Interviewer: Which surface of the target does this antibody cover?

Designer: The target is a Pseudomonas sulfotransferase-family protein, and the Fv covers its C-terminal helical stretch and tail, plus a neighbouring loop and strand. All structures and outcomes here are computed predictions, untested by experiment.

Interviewer: The target sequence is: MLSEKNNIIFVHIPKCGGTSVESAIWEDHEKTEENLWMGFLDKYHNKYQTGGLQHLKAIQIRQHIGRSKFDNFFKFSIVRNPFARIVSQFLYMESRPDLRDYIDMNADDSLITYLHKIQKRSHVQWEQQVSFLYDYKGNLLVDKVIQLEQINSLPEILKNNTPISIERIPRTNTNKFKYHYKDYLCTDSISMITDLYFEDFEAFGYSTSP

The starting Fv, numbered sequentially along each chain, is: VH: QVQLQESGPGLVAPSQSLSITCTVSGFSLDYFAVNWVRQPPGKGLEWLGMIHGIGITRYNSALKSRLSISKDNSKSQVFLKMNSLHTDDTARYYCARQKSRRSDYWGQGTTVTVSS VL: DIVLTQSPASLSASVGETVTITCRASGNIYKQLAWYQQKQGKSPQLLVYYASRLADGVPSRFSGSGSGTQYSLKINSLQPDDFGSYYCQHIDNPHQTFGGGTKLEIK

The predicted pose of the binder on its target:
């Protein structure tokens, strides 16, 4: 999401609680295609909803709006425990028949089977979080990265860096209260997730012990 | 060419503070974490703490109350501060780059002697 | 915090022998274990990471193995340049830990 009014860019990584952040900062009338809400870059658009404006990588946002504007805005993102994030996406596949078709996923596929299938085809929904925030030289393209598990620090960060004043981020889309992500993990899936997402564990300070 | 070099005070009095600078080259502090490790004379390695690319710091649980790690990406420097020094803090202090599951490049280390 | 128990604390061996150093973790560390060699007066040098992966330029007579809580470093055909200290390390977040070390001395 982009706000010209507040000179901010929010790099919304899928399944990292970004919807709650966007709802706290942008009013409904500000959720427009010009502000990178719902829409696609024509170059990357296909039936699997690639190139979505909501989940553009920091480098793609810079290319889209120009380097001068990008450099002058306060840029931030939310990251999440990679175990929790991938389980969240696995469960989200139930409501995404397009993505199930994309990777040939069956309704009864296990987490392990799902993890094998996502390795065959790339998609922003299961790419490593580092790919959203760094350029090809390993430079961080945003000013602040906040762990979802520490989201209560975001109001102070916004107050110190932007005109935005919010008291807290409401917890929305909290279906995880019914399912703990650890309930989906076994020795084999833990090993697979740590191999597939090892840069996220290291870059963002997450434990490989679930 | 990846390089790390520690610079410290050499001799420090007890109850004072220690400050050590790790100057790095050949890699981005935005991406790579940096570890701090010490080795008392004739003893083993002890992990002190680390700073991640995004600025998250982690500390040895036993030393956490006395440690502070920070960095200045524009100067390619990482800083270790230790308060309330004790003679047992006499050691060689290292910084090391962490790359995915390993500390692959180490500085030469700097010796700090805590003595009155 | 994970505790690493490294054994033996010291070891004497002759050139050409095979030696094994062990590292036991207080809980499952999911192969997040590295091995380092430290020669007298020098910085540690990486030998093995992720329990069994050799670092670049490390001779193939070094090998690491293990899983769960039990890990080992094996040195085949010991050379004169191999004597020194060896450390295992658990590398994770929020904490990392070194083993107590093994001093390898030539007979």
């Amino acid at each position: 999401m982009l706000s010209e009014k507040n000179n901010i860019i929010f790099v919304h990584i899928p399944k990292c609680g970004g919807t709650s952040v966007e709802s706290a900062i942008w009013e409904d009338h500000e959720k427009t295609e010009e502000n990178l809400w719902m829409g696609f870059l024509d170059k990357y658009h296909n039936k699997y909803q690639t190139g979505g404006l909501q989940h553009l990588k920091a480098i793609q946002i810079r290319q889209h709006i120009g380097r001068s504007k990008f450099d002058n805005f306060f840029k931030f993102s939310i990251v999440r425990n990679p175990f929790a994030r991938i389980v969240s996406q696995f469960l989200y596949m139930e409501s995404r028949p397009d993505l199930r078709d994309y990777i040939d996923m069956n309704a009864d596929d296990s987490l392990i089977t799902y993890l094998h299938k996502i390795q065959k085809r790339s998609h922003v929904q299961w790419e490593q979080q580092v790919s959203f925030l760094y350029d090809y030289k390993g430079n961080l393209l945003v000013d602040k990265v906040i762990q979802l598990e520490q989201i209560n620090s975001l109001p102070e960060i916004l107050k110190n860096n932007t005109p935005i004043s919010i008291e807290r981020i409401p917890r929305t889309n909290t279906n995880k209260f019914k399912y703990h992500y650890k309930d989906y993990l076994c020795t084999d899936s833990i090993s697979m997730i740590t191999d597939l997402y090892f840069e996220d564990f290291e870059a963002f300070g997450y434990s490989t012990s679930p | 060419q990846v390089q790390l070099q520690e610079s410290g005070p050499g001799l420090v009095a007890p109850s004072q503070s220690l400050s050590i600078t790790c100057t790095v080259s050949g890699f981005s502090l935005d991406y790579f974490a940096v570890n701090w490790v010490r080795q008392p004379p004739g003893k083993g390695l002890e992990w002190l703490g680390m700073i991640h690319g995004i600025g998250i710091t982690r500390y040895n649980s036993a030393l956490k109350s006395r440690l502070s790690i920070s960095k200045d990406n524009s100067k390619s420097q990482v800083f270790l501060k230790m308060n309330s020094l004790h003679t047992d803090d006499t050691a060689r202090y290292y910084c090391a780059r962490q790359k995915s599951r390993r500390s692959d490049y180490w500085g030469q280390g700097t010796t700090v002697t805590v003595s009155s | 915090d994970i505790v690493l128990t490294q054994s033996p604390a010291s070891l004497s061996a002759s050139v050409g022998e095979t030696v094994t150093i062990t590292c036991r973790a207080s809980g499952n560390i999911y192969k997040q274990l590295a091995w380092y060699q430290q020669k007298q007066g020098k910085s540690p040098q990486l030998l093995v990471y992720y329990a069994s992966r050799l670092a670049d330029g490390v001779p193939s007579r070094f090998s690491g193995s293990g899983s769960g809580t039990q890990y080992s470093l094996k040195i085949n055909s010991l050379q004169p340049d191999d004597f020194g200290s060896y450390y295992c390390q658990h590398i994770d977040n929020p904490h990392q830990t070194f083993g107590g070390g093994t001093k390898l001395e030539i007979k």

If VL N28T and N93M went in, would the complex be more or less stable?

Designer: Far less stable, by prediction. VL N28 only grazes target S209, but VL N93 rests against target G205 and Y206 and bonds to S207 through its backbone. The candidate cannot be placed reliably, so neither mutation can be singled out.

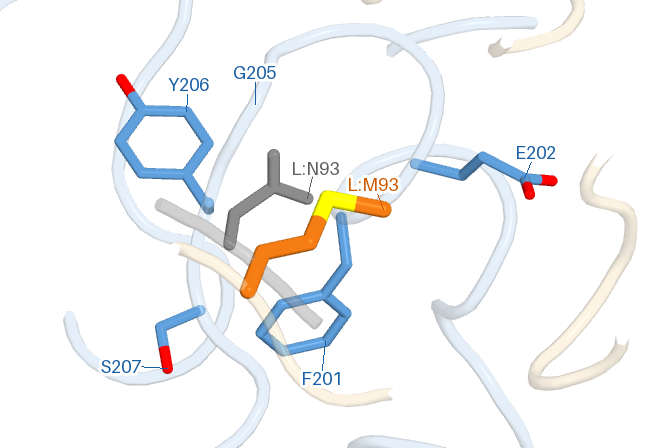
VL N93M near target G205, Y206 and S207, with the old side chain gray, the new one orange and target residues blue. Only one of the repeated predictions is pictured each time, with dashes for its possible hydrogen bonds; the text follows the consensus of the predictions, so the two can differ.

Interviewer: Suppose VH I54G were present. Would this be a poorer binder?

Designer: Yes, a far poorer one is predicted, with no dependable pose. VH I54, in CDR-H2, lies against target V145 and F204. Glycine probably leaves that hydrophobic patch uncovered.

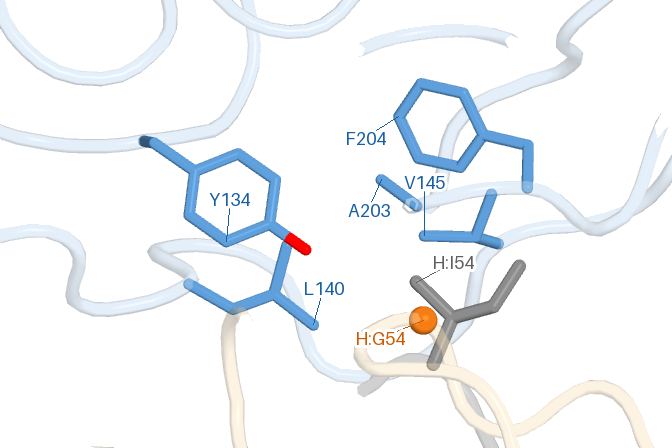
VH I54G near target V145 and F204.

Interviewer: Would VH D30M and S100M with VL Y50F tighten or loosen the grip?

Designer: Loosen it greatly, in the model. VH D30 contacts target Y134 and L140, VH S100 meets target F198 and E202, and VL Y50 skims target S191 and D195. Methionines may crowd these sites, but their placement is uncertain.

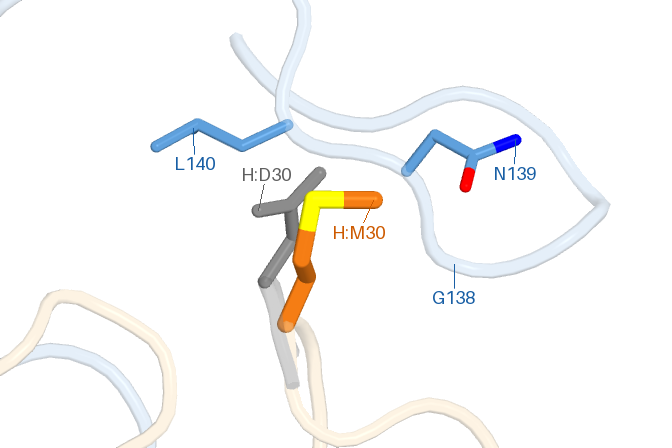
VH D30M near target G138, N139 and L140.

Interviewer: With VH I54F, would the complex be more or less stable?

Designer: Much less stable, as computed, and without a trustworthy pose. Phenylalanine is still hydrophobic, so target V145 and F204 seem to need a particular shape too.

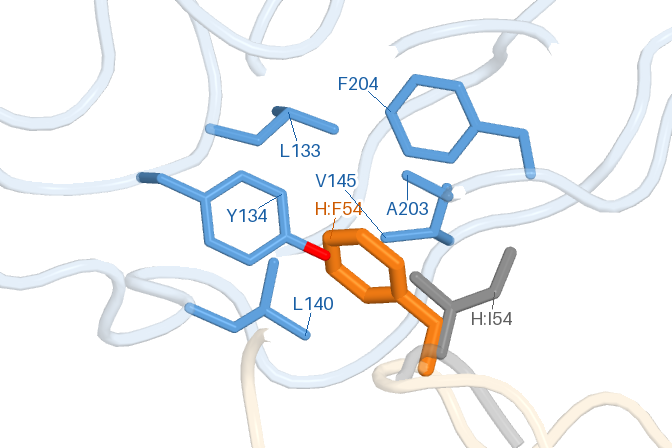
VH I54F, laid onto the earlier design's pose, near target L140, V145 and F204.

Interviewer: Would VL Y30W, Q32L and R53P make a poorer binder?

Designer: Yes, far poorer in prediction. VL Y30 nestles against target I190, S209 and P210, while the other two hardly reach the target. A larger ring or a backbone-restricting proline could disturb the fit, but no reliable structure settles that.

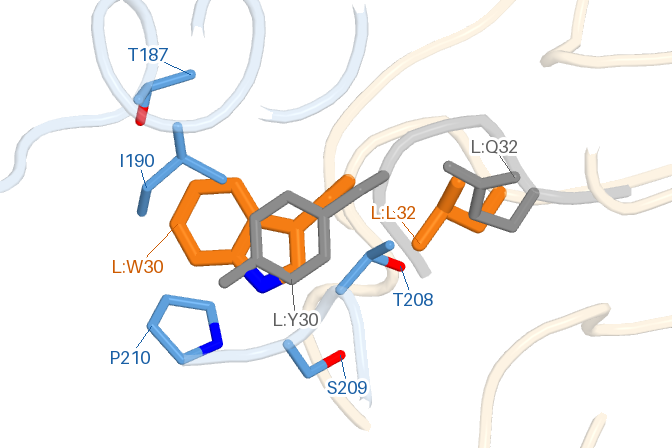
VL Y30W and Q32L near target I190, T208, S209 and P210.

Interviewer: Would VH D30E, I54L and I56Y tighten or loosen the grip?

Designer: They are expected to loosen it sharply. All three alter contact residues, including VH I56, which leans on Q147 in the target's strand. Where the replacements would sit is unclear.

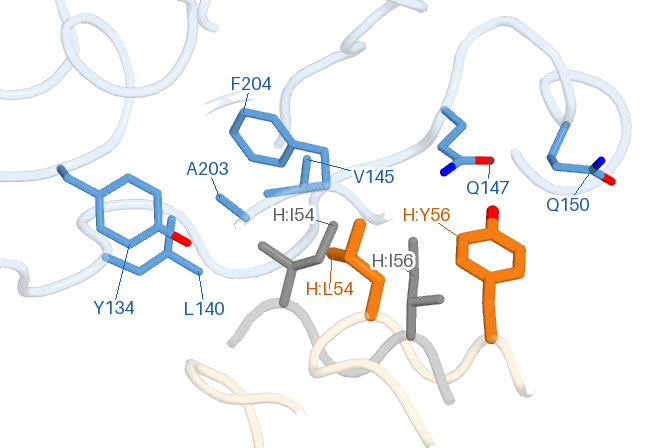
VH I54L and I56Y near target V145, Q147 and F204.

Interviewer: If VH I54L went in with VL N93T, how stable would the complex be?

Designer: Far less stable, with no convincing modelled pose. Both change side-chain branching, one beside target V145 and F204, the other beside target G205 and Y206. Either could be responsible.

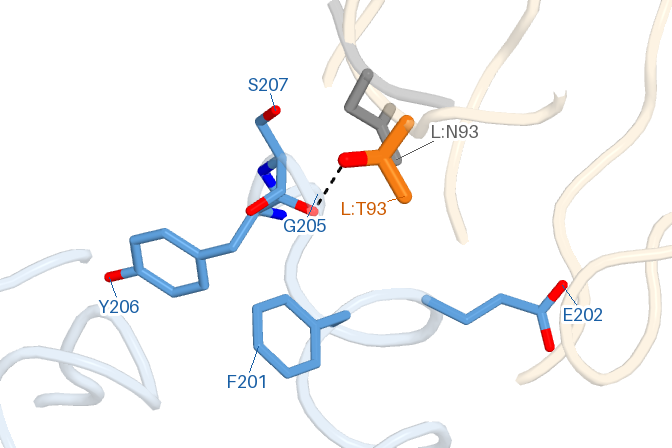
VL N93T near target G205, Y206 and S207.

Interviewer: Suppose VL Q32N and A51T were present. Would binding be poorer?

Designer: No, it is predicted to be better. VL Q32 only brushes target T208, whereas the shorter asparagine hydrogen-bonds to it. VL N93 also gains packing against target S207. VL position 51 makes no lasting contact either way, so the new bond is a plausible explanation, though not isolated. Both mutations enter the working design.

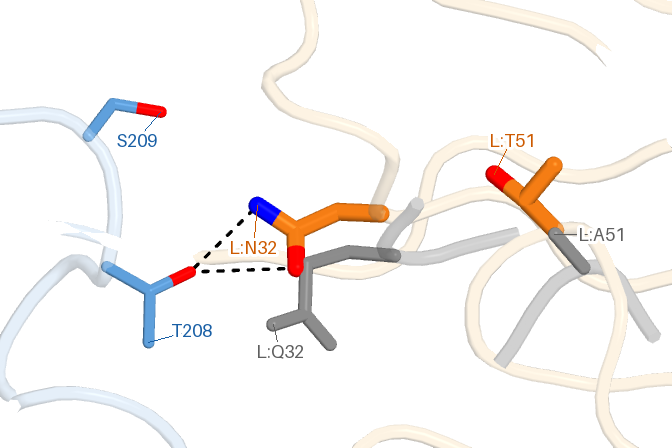
VL Q32N and A51T with target T208 and S209.

Interviewer: Would VH S28M and R101E with VL D92G tighten or loosen that design's grip?

Designer: Loosen it severely, the prediction says, leaving the pose unresolved. VH S28 bonds to target G138, and VL D92 to target S207, T208 and S209; their replacements lack those polar groups. VH R101E reverses a charge beside target F198, on an already acidic stretch.

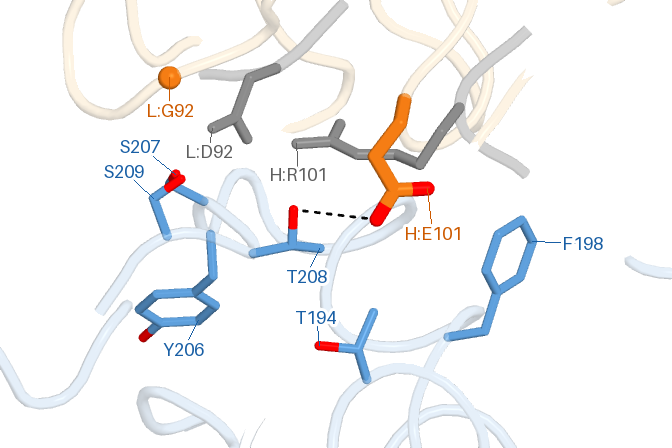
VH R101E and VL D92G near target F198, S207, T208 and S209.

Interviewer: Would VH S28E, I54T and S100L make the complex more or less stable?

Designer: Far less stable, in the model. VH E28 loses serine's bond to target G138. VH T54 keeps the hydrophobic contacts and adds a bond to target A203's backbone, while VH L100 preserves its predecessor's contacts. Elsewhere, VH I56 shifts from target Q147 to F204, and VL R53 loses a salt bridge to target D195. The losses apparently dominate.

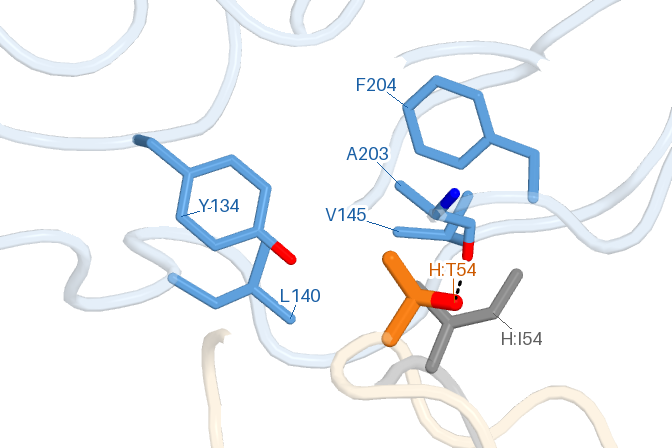
VH I54T near target L140, V145, A203 and F204.

Interviewer: Suppose VH Y31S, H52F and R101K were present. A poorer binder?

Designer: Yes, a poorer one is expected. VH Y31 spans target V130, Y134, G138 and E199; serine offers just a bond to G138's backbone. VH F52 loses histidine's bond to target E202, though VH K101 still meets target F198. VH S28 and D30 also lose bonds to the target loop, suggesting a poorer fit there.

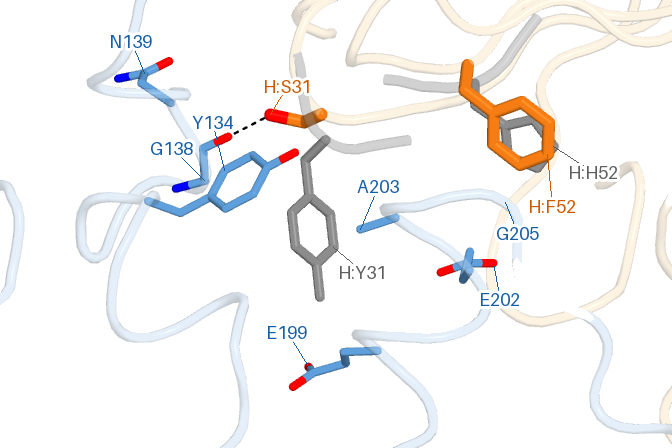
VH Y31S and H52F near target Y134, G138, E199 and E202.

Interviewer: Would VH S28D alone tighten or loosen the grip?

Designer: Loosen it greatly, by prediction. The bond to target G138's backbone disappears, and aspartate scarcely reaches the loop. As with glutamate, this suggests a small hydrogen-bond donor belongs here.

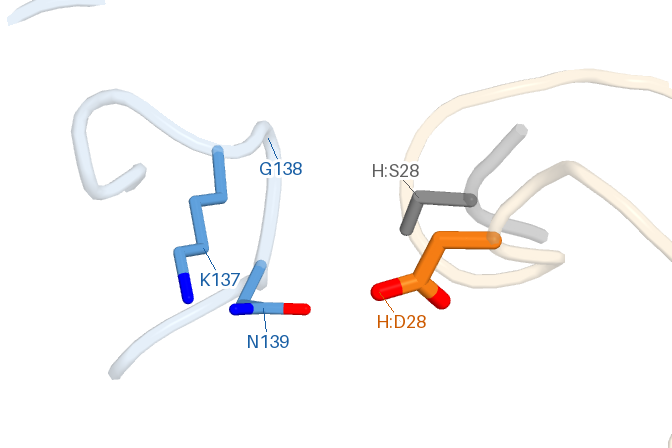
VH S28D near target K137, G138 and N139.

Interviewer: With VH D30S plus VL Y50I and N93K, is the complex more or less stable?

Designer: Much less stable, as computed. VH D30 bonds to target L140's backbone, VL N93 fits along target G205 to S207, and VL Y50 is peripheral. Lysine may be too long there, but without a credible pose that is conjecture.

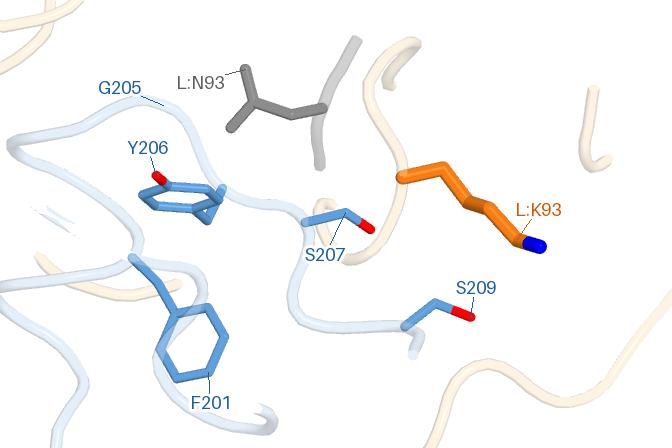
VL N93K near target G205, Y206 and S207.

Interviewer: Would VH H52F with VL I29V make a poorer binder?

Designer: Yes, far poorer in prediction. Phenylalanine still touches target G205 but cannot bond to E202's backbone. New bonds from VL Y50 to target S191 and VL D92 to target S209's backbone do not compensate. VL position 29 has no steady contact, so suspicion falls on losing histidine, although an indirect effect remains possible.

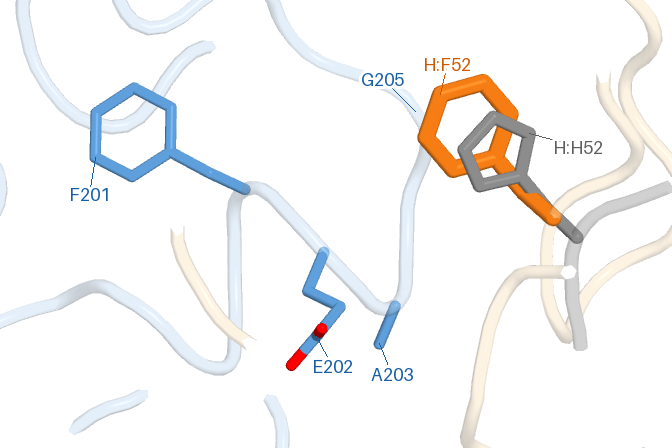
VH H52F near target E202 and G205.

Interviewer: Would VH Y31N and K99N with VL D92E tighten or loosen the grip?

Designer: The model has it loosening sharply, with no clear binding arrangement. VH K99 hardly touches target E202, so likelier causes are removing VH Y31's ring or lengthening VL D92 within its bonds to the target's tail.

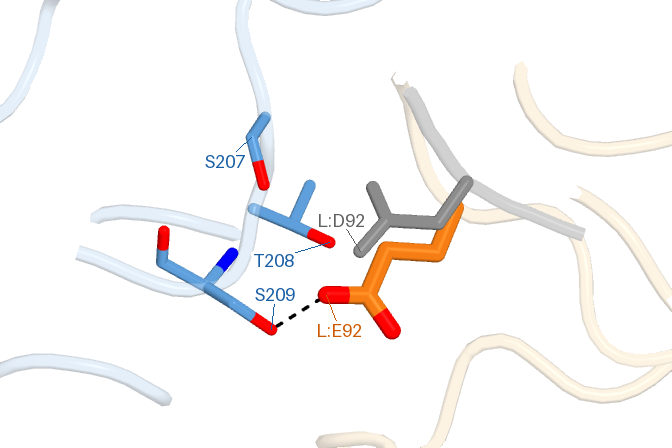
VL D92E near target S207, T208 and S209.

Interviewer: If VL P94E went in, would the complex be more or less stable?

Designer: More stable, by prediction. Proline makes no sustained contact, whereas glutamate rests against target S207 and bonds to its backbone. VL Y50 gains a bond to target S191 and VL N93 to target F201's backbone, although VL D92 and N93 give up some tail contacts. Removing proline may let CDR-L3 settle differently. The mutation joins the working design.

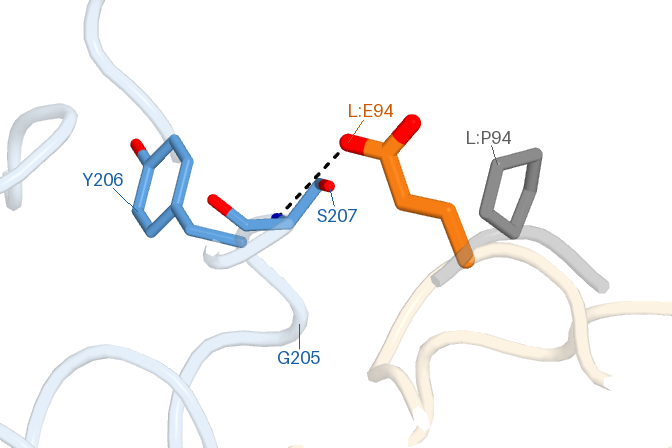
VL P94E near target G205, Y206 and S207.

Interviewer: Suppose VH Y31F, F32L and S103T were present. Would binding be poorer?

Designer: No, better binding is predicted, and all three are kept. VH F31 gives up tyrosine's bond to target E199 but packs against V130, E199 and A203 as well as Y134 and G138, suggesting the ring matters more than the hydroxyl. VH S28 and R101 gain packing, while VH R101 and VL E94 lose bonds to the target backbone. VH positions 32 and 103 make no steady contact but may contribute indirectly.

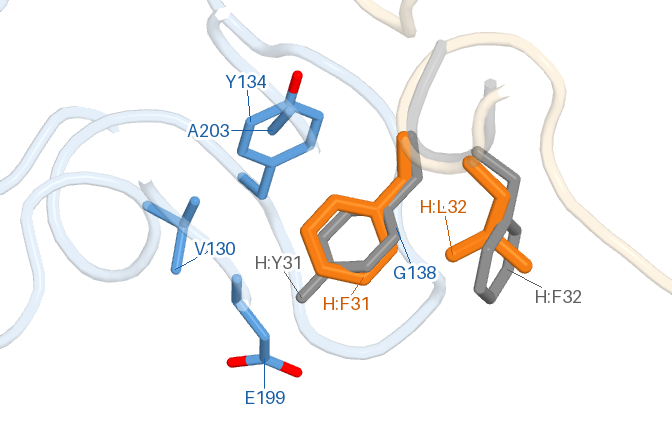
VH Y31F and F32L with target V130, Y134, E199 and A203.

Interviewer: Which design is best overall?

Designer: The one carrying VH Y31F, F32L and S103T with VL Q32N, A51T and P94E. It is predicted to be far better than the start, with a confidently modelled interface.

Its sequence is: VH: QVQLQESGPGLVAPSQSLSITCTVSGFSLDFLAVNWVRQPPGKGLEWLGMIHGIGITRYNSALKSRLSISKDNSKSQVFLKMNSLHTDDTARYYCARQKSRRTDYWGQGTTVTVSS VL: DIVLTQSPASLSASVGETVTITCRASGNIYKNLAWYQQKQGKSPQLLVYYTSRLADGVPSRFSGSGSGTQYSLKINSLQPDDFGSYYCQHIDNEHQTFGGGTKLEIK

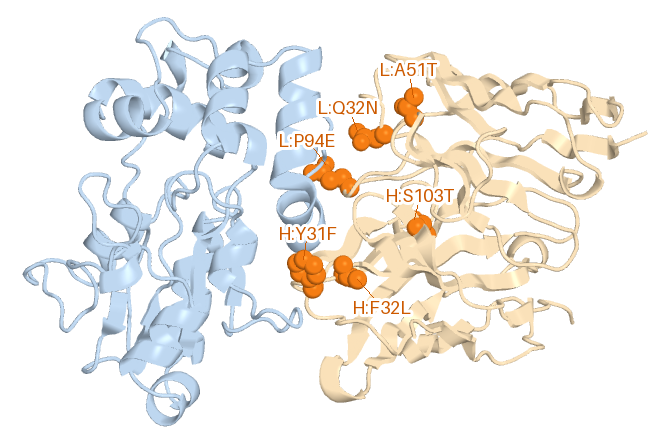
The final complex, with the target pale blue, the binder pale orange and side chains that differ from the start as orange spheres.

Interviewer: What does this target want from a binder?

Designer: The predictions favor an aromatic ring at VH 31 against target Y134, and isoleucine at VH 54 against target V145 and F204. Around them, they favor polar side chains that reach the target's backbone: VH S28 to G138, VH D30 to L140 and VH H52 to E202. VH S100 and R101 cover target F198, with the arginine also pairing with target D195.

Along the target's tail, they favor VL Y30 for packing, short polar residues at VL 32, 92 and 93, and glutamate over proline at VL 94. They argue most directly against glycine or phenylalanine at VH 54 and aspartate at VH 28. Less certainly, because those mutations come in combinations, they discourage phenylalanine at VH 52, small polar residues at VH 31, and replacing VL D92 or N93.